# Refining a minibinder against a Pseudonocardia anti-sigma factor antagonist

The starting design is a 93-residue minibinder that rests its first and fourth helices against an anti-sigma factor antagonist from Pseudonocardia. All structures and binding effects here are computed, and would need experiments to confirm them.

Target sequence: MTGPGVLTLSWSHPEDGDATVGMTGDLDYATADRLLAEVIAEAAVPGTERIVLDCAELVFCDSHGLAVLLMIRRRTAAAGVDLALDNRPARLDRLLAITGTAELLTGAVPQARSQS

Starting binder: SRRRLRLSEEVIRELRALFREFIDAADKIDDDDEEEVEAAQKEFQENVRRVLSKQRSEAARRLLRSLAKIFKSRSGLADFLLAYYELAQAQSQ

Modelled complex:
Amino acid sequence: MTGPGVLTLSWSHPEDGDATVGMTGDLDYATADRLLAEVIAEAAVPGTERIVLDCAELVFCDSHGLAVLLMIRRRTAAAGVDLALDNRPARLDRLLAITGTAELLTGAVPQARSQS
Amino acid sequence: SRRRLRLSEEVIRELRALFREFIDAADKIDDDDEEEVEAAQKEFQENVRRVLSKQRSEAARRLLRSLAKIFKSRSGLADFLLAYYELAQAQSQ
């Protein structure tokens, strides 16, 4: 665990309508609300069709972090914006499996509809 | 909805600790051992019930109702976590 409450967010827009945020560090009680706020703002940008949470550098995710991921799913769905969690480390996949949240959170990038 | 529908900081801290214990315990169990996973889930549910039962508030009662359902559907824990987040967020406004 690196320094407490550290999360770095890096946005990119690889294609029209796509927004990707790279998450580096800890998604927890101290940091998760900032991720939610930034994703909500991005989902509100006219023309946004899909948001990708790039999890490759995510080190830690606690219960508050997981709750925020679920809220992001809820808020993006309400906005008509697709959500994907890419490059999930094995530990995150296990957290999602144990909590029964994997299908809800990882079904945002279905193989039949990947044309973003 | 009422502005004072929120969890105390003490309850939030206790729930975070219980969730961490649940995840740590489950991380040591093989996914194929459904009995051990179910046992860890039931222990988590019972411990959360005990924490929430100490607080006699509408926020705790709302979470207790959600807690009762967490093993009745595939989305039950997710629904619980969303309710928890909303009730924890009322303190940051």

On binder helix 1, F19, F22, I23 and A26 cover a hydrophobic patch around target L95, I98 and T99, while binder D27 and D31 pair with target R94. On helix 4, A78, L81, L82 and Y85 lie along the target helix that carries A67, L70 and M71. Both chains have an R74: the binder's pairs with target E103, and the target's with binder E86.

Each design makes one swap in the best binder so far, called the incumbent.

## R16Y

Binder R16, on helix 1, lies against target Y29 and forms a salt bridge with target D62. With tyrosine here, the design is predicted to be a far poorer binder than the incumbent. It settles into no reliable pose, so its contacts cannot be read. A rigid, uncharged ring may be ill suited to this partly polar site.

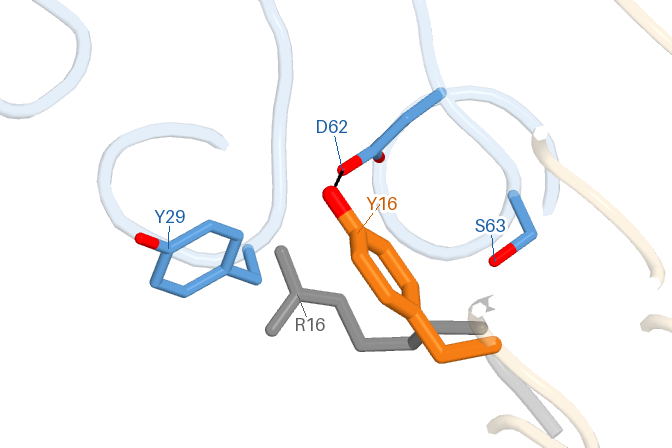
R16Y beside target Y29, D62 and S63, with the old side chain gray, the new one orange and target residues blue. In every panel, a dashed line is a polar contact in that particular model; the discussion ignores those that don't recur across predictions.

## R16V

Valine replaces the same arginine, the partner of target Y29 and D62. The swap leaves the binder's predicted hold on the target much looser, and its placement is again uncertain. Valine is hydrophobic and branches close to the backbone, which helices tend to dislike, so either property could contribute.

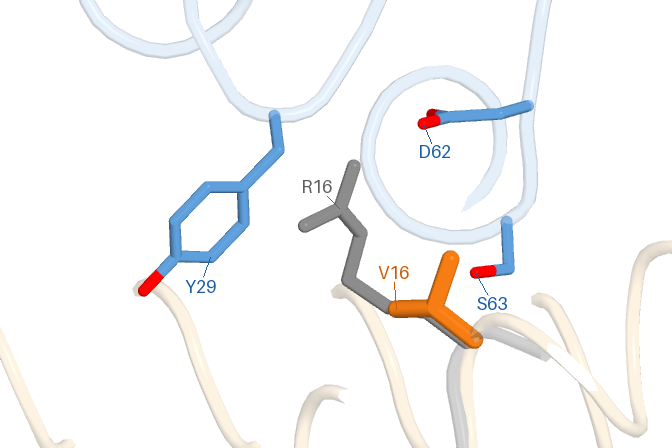
R16V laid onto the earlier design's pose, with target Y29, D62 and S63.

## L82Q

Binder L82, on helix 4, nestles against target L70 and M71. Upon its swap to glutamine, the complex is predicted to form less readily. Q82 keeps target M71 and hydrogen-bonds to target R74, but lets go of L70. Elsewhere, binder D24 and D27 gain salt bridges to target R91. The added polar contacts apparently do not repay the lost hydrophobic packing.

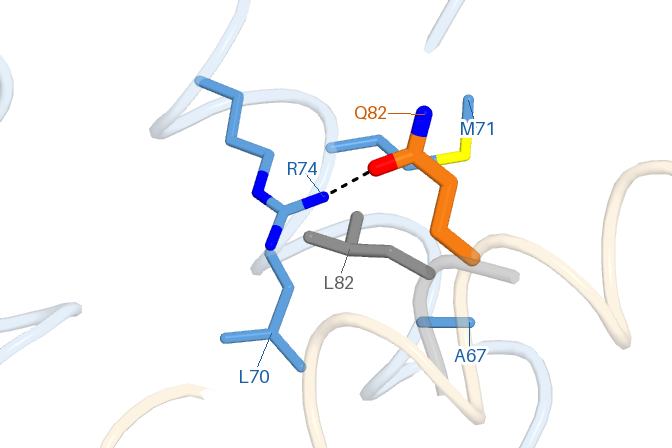
L82Q with target A67, L70, M71 and R74.

## F19L

Binder F19, on helix 1, sets its ring against target S63, L95 and T99. The leucine variant shows sharply reduced computed binding, and no dependable arrangement of the complex emerges. Because leucine is also hydrophobic, the result suggests that this site needs the size or flat shape of the ring as well.

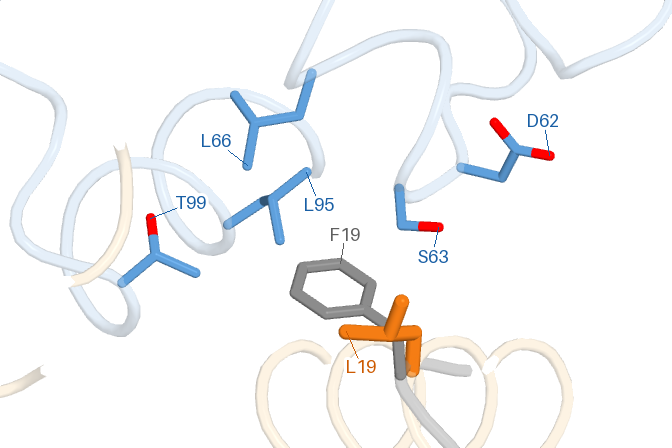
F19L with target D62, S63, L66, L95 and T99.

## L82Y

This design puts tyrosine in place of binder L82, which touches target L70 and M71. Beside the incumbent, it is predicted to be the weaker binder. Y82 leans on target M71 and R74 and misses L70, while binder D24 and D27 again reach target R91. The larger ring probably cannot follow the surface that leucine fits.

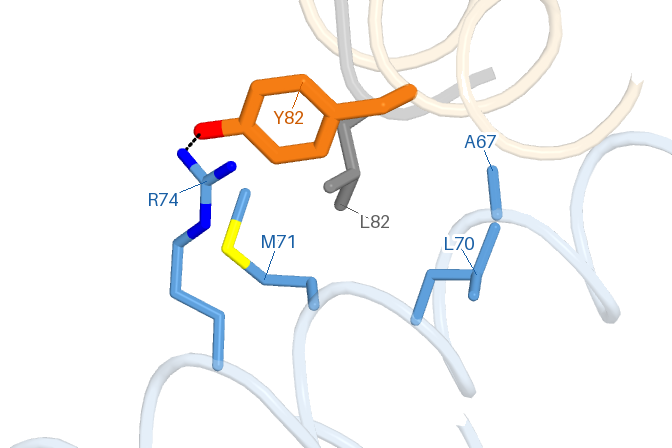
L82Y with target A67, L70, M71 and R74.

## L82N

Asparagine now replaces binder L82 over target L70 and M71. In the model, this produces much looser binding than the incumbent's. N82 only grazes target A67, L70, M71 and R74. Helix 1 changes too: binder D27 trades target R94 for R91, and binder I23 meets target D62 as R16 loses its bridge there. A short polar side chain seems unable to cover this hydrophobic patch.

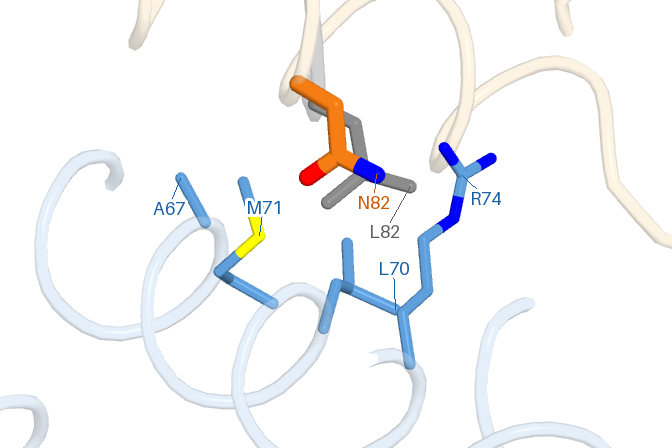
L82N with target A67, L70, M71 and R74.

## F19Q

Glutamine takes the place of binder F19, the ring against target S63, L95 and T99. The prediction is a far poorer binder than the incumbent. Q19 touches and hydrogen-bonds to S63 but reaches neither L95 nor T99. Binder I23 gains target D62, while binder I12 leaves target Y29 and the R16 salt bridge breaks. A hydrogen bond appears to be a poor exchange for the ring's packing.

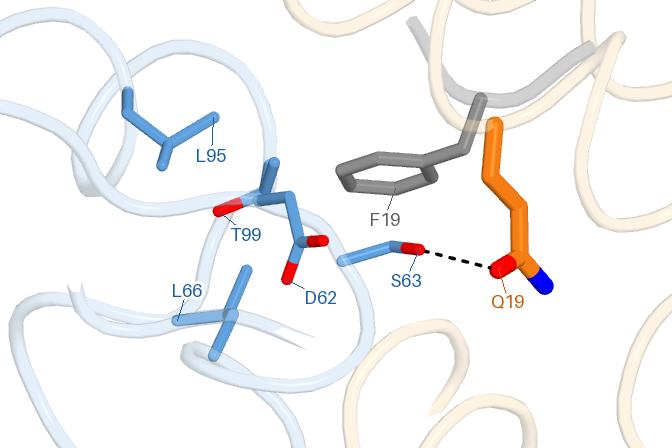
F19Q with target D62, S63, L66, L95 and T99.

## F22V

Binder F22, a turn further along helix 1, rests on target I98. Swapping it for valine leaves the modelled hold on the target far looser. The variant cannot be placed with any certainty, so the reason is a guess: valine may be too short to cover I98, and may also unsettle the helix.

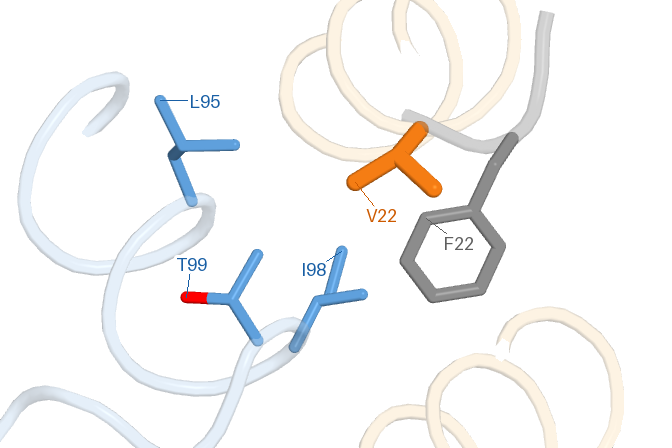
F22V with target L95, I98 and T99.

## A78M

Binder A78, on helix 4, meets target L70 with its small methyl group. With methionine there, the complex is expected to form much less readily. No trustworthy pose results. Alanine plausibly allows the helices to approach closely, leaving little room for a long side chain even if it is hydrophobic.

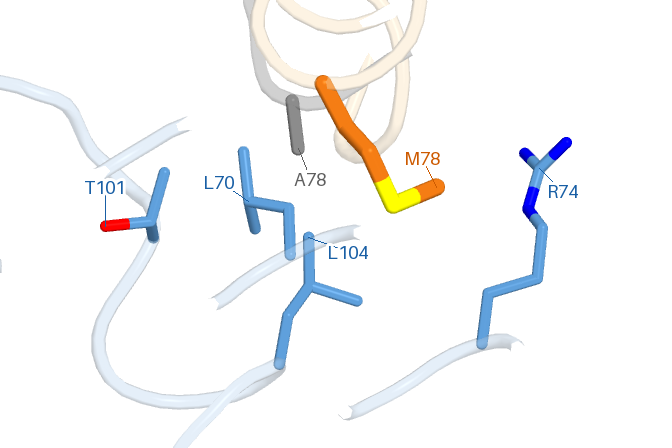
A78M with target L70, R74, T101 and L104.

## R16E

Glutamate reverses the charge of binder R16, which contacts target Y29 and D62. The variant shows essentially unchanged predicted binding, and the incumbent stays. E16 makes no lasting contact with the target, and binder Y85 slips off target M71. The salt bridge to D62 therefore looks dispensable. Set beside tyrosine and valine, this suggests that a long, water-friendly side chain suited to a helix matters more than the sign of its charge.

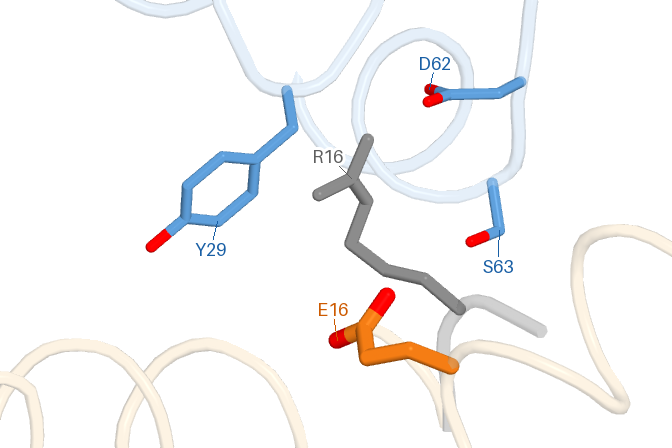
R16E with target Y29, D62 and S63.

## F22Y

This swap adds a hydroxyl to binder F22, the ring lying on target I98. The variant is predicted to be much the stronger binder, and it becomes the incumbent. Y22 rests on I98 just as phenylalanine does, so the contacts do not explain the gain. One possibility is that tyrosine preserves the packing while offering a more polar edge to water or nearby backbone.

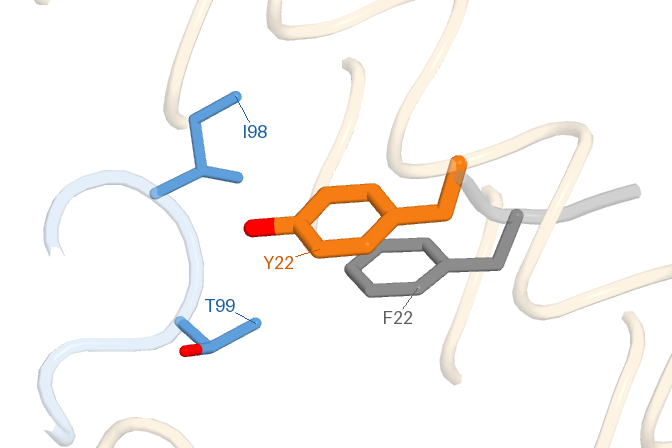
F22Y with target I98 and T99.

## D31E

Binder D31, in the loop after helix 1, forms a salt bridge with target R94. Lengthening it to glutamate produces far looser computed binding than that of the F22Y incumbent. E31 still pairs with R94, but binder E86 loses its bridge to target R74. The extra length may shift how the binder sits, though the local contacts do not account for so large a drop.

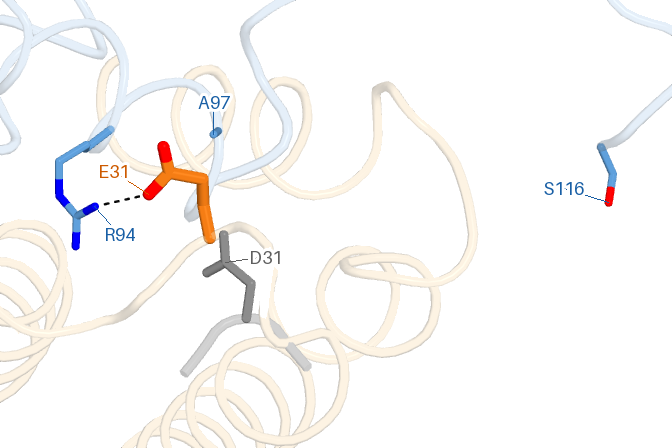
D31E with target R94, A97 and S116.

## R16D

Aspartate replaces binder R16, the neighbour of target Y29 and D62. By prediction, this is a poorer binder than the incumbent. D16 hydrogen-bonds to target S63 and binder D27 adds contact with target R94, but binder Y85 loses target H64. Aspartate is shorter than glutamate and less at home in a helix, which may explain why the two acids fare differently.

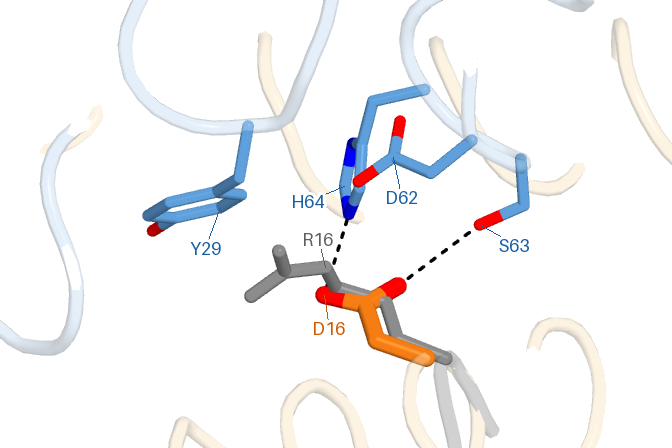
R16D with target Y29, D62, S63 and H64.

## S75F

Binder S75 sits in the loop before helix 4 and has no regular partner on the target. Swapping it for phenylalanine leaves the predicted hold tighter, and this design, which retains F22Y, becomes the incumbent. F75 reaches target L104, although binder Y85 gives up target M71. The ring likely extends the hydrophobic interface onto a surface that serine leaves unused.

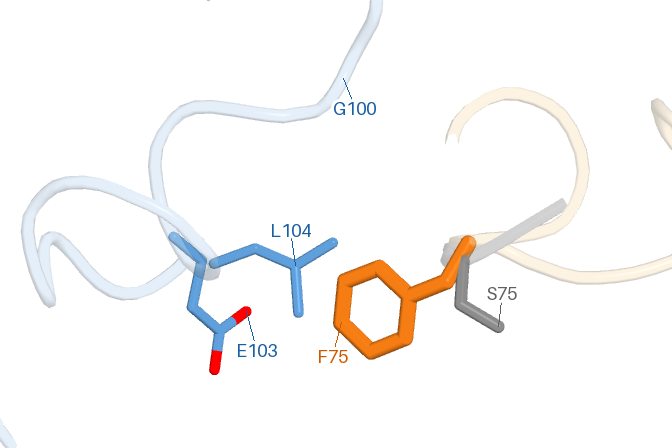
S75F with target G100, E103 and L104.

## L82E

Glutamate replaces binder L82, which covers target L70 and M71. Upon this swap, the modelled complex forms far less readily. E82 keeps both contacts and makes a salt bridge with target R74, but binder E86 loses both that arginine and M71. Binder Y22 also gains a hydrogen bond to the backbone of target I98. The new acid seems to displace an existing bridge while pressing a charge against a hydrophobic surface.

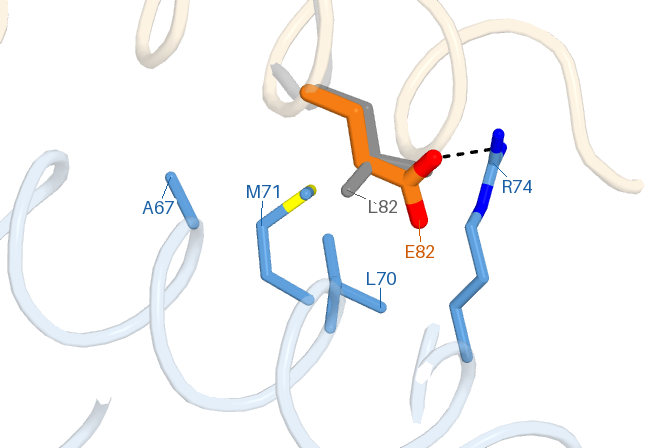
L82E with target A67, L70, M71 and R74.

## R20L

Binder R20, on helix 1, makes no consistent contact with the target. The leucine variant shows greatly reduced predicted binding. L20 touches target F60 and D62, and binder F19 also reaches D62, while binder E86 leaves target M71. Leucine may shield the acidic D62 from water while removing a helpful positive charge nearby, so new contacts need not be favorable ones.

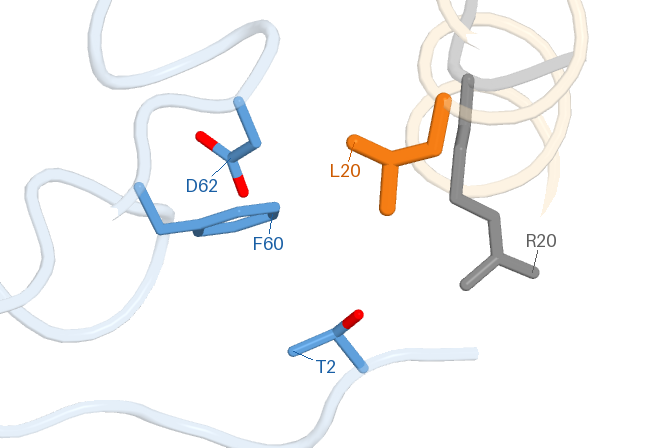
R20L with target T2, F60 and D62.

## The final design: F22Y and S75F

The best design carries F22Y and S75F. It is predicted to bind far better than the starting design, and its interface is modelled with confidence.

Final binder: SRRRLRLSEEVIRELRALFREYIDAADKIDDDDEEEVEAAQKEFQENVRRVLSKQRSEAARRLLRSLAKIFKSRFGLADFLLAYYELAQAQSQ

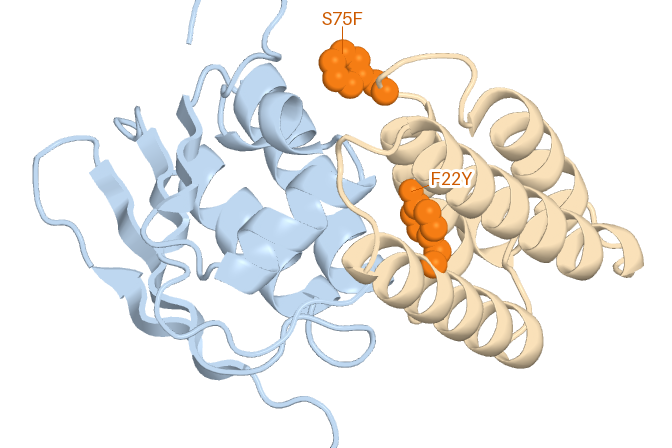
The whole final complex, with the target pale blue, the binder pale orange and the F22Y and S75F side chains as orange spheres.

## What this target wants from a binder

The predictions favor aromatic rings on helix 1 over target L95, I98 and T99: phenylalanine at binder position 19 and tyrosine at 22. On helix 4, they favor a small residue at 78 and leucine at 82, facing target L70 and M71, with phenylalanine at loop position 75 reaching target L104. Binder I23, L81 and Y85 also line the interface, though no swap tests them.

Around this core, binder D27 and D31 engage target R94, with aspartate preferred to glutamate at 31, and binder E86 pairs with target R74. Binder position 16 does best with a long charged side chain of either sign, and arginine is preferred to leucine at 20.

The predictions argue against shrinking the binder's rings at 19 and 22, adding bulk at 78, placing polar or charged groups at 82, and putting hydrophobic side chains at 16 or 20.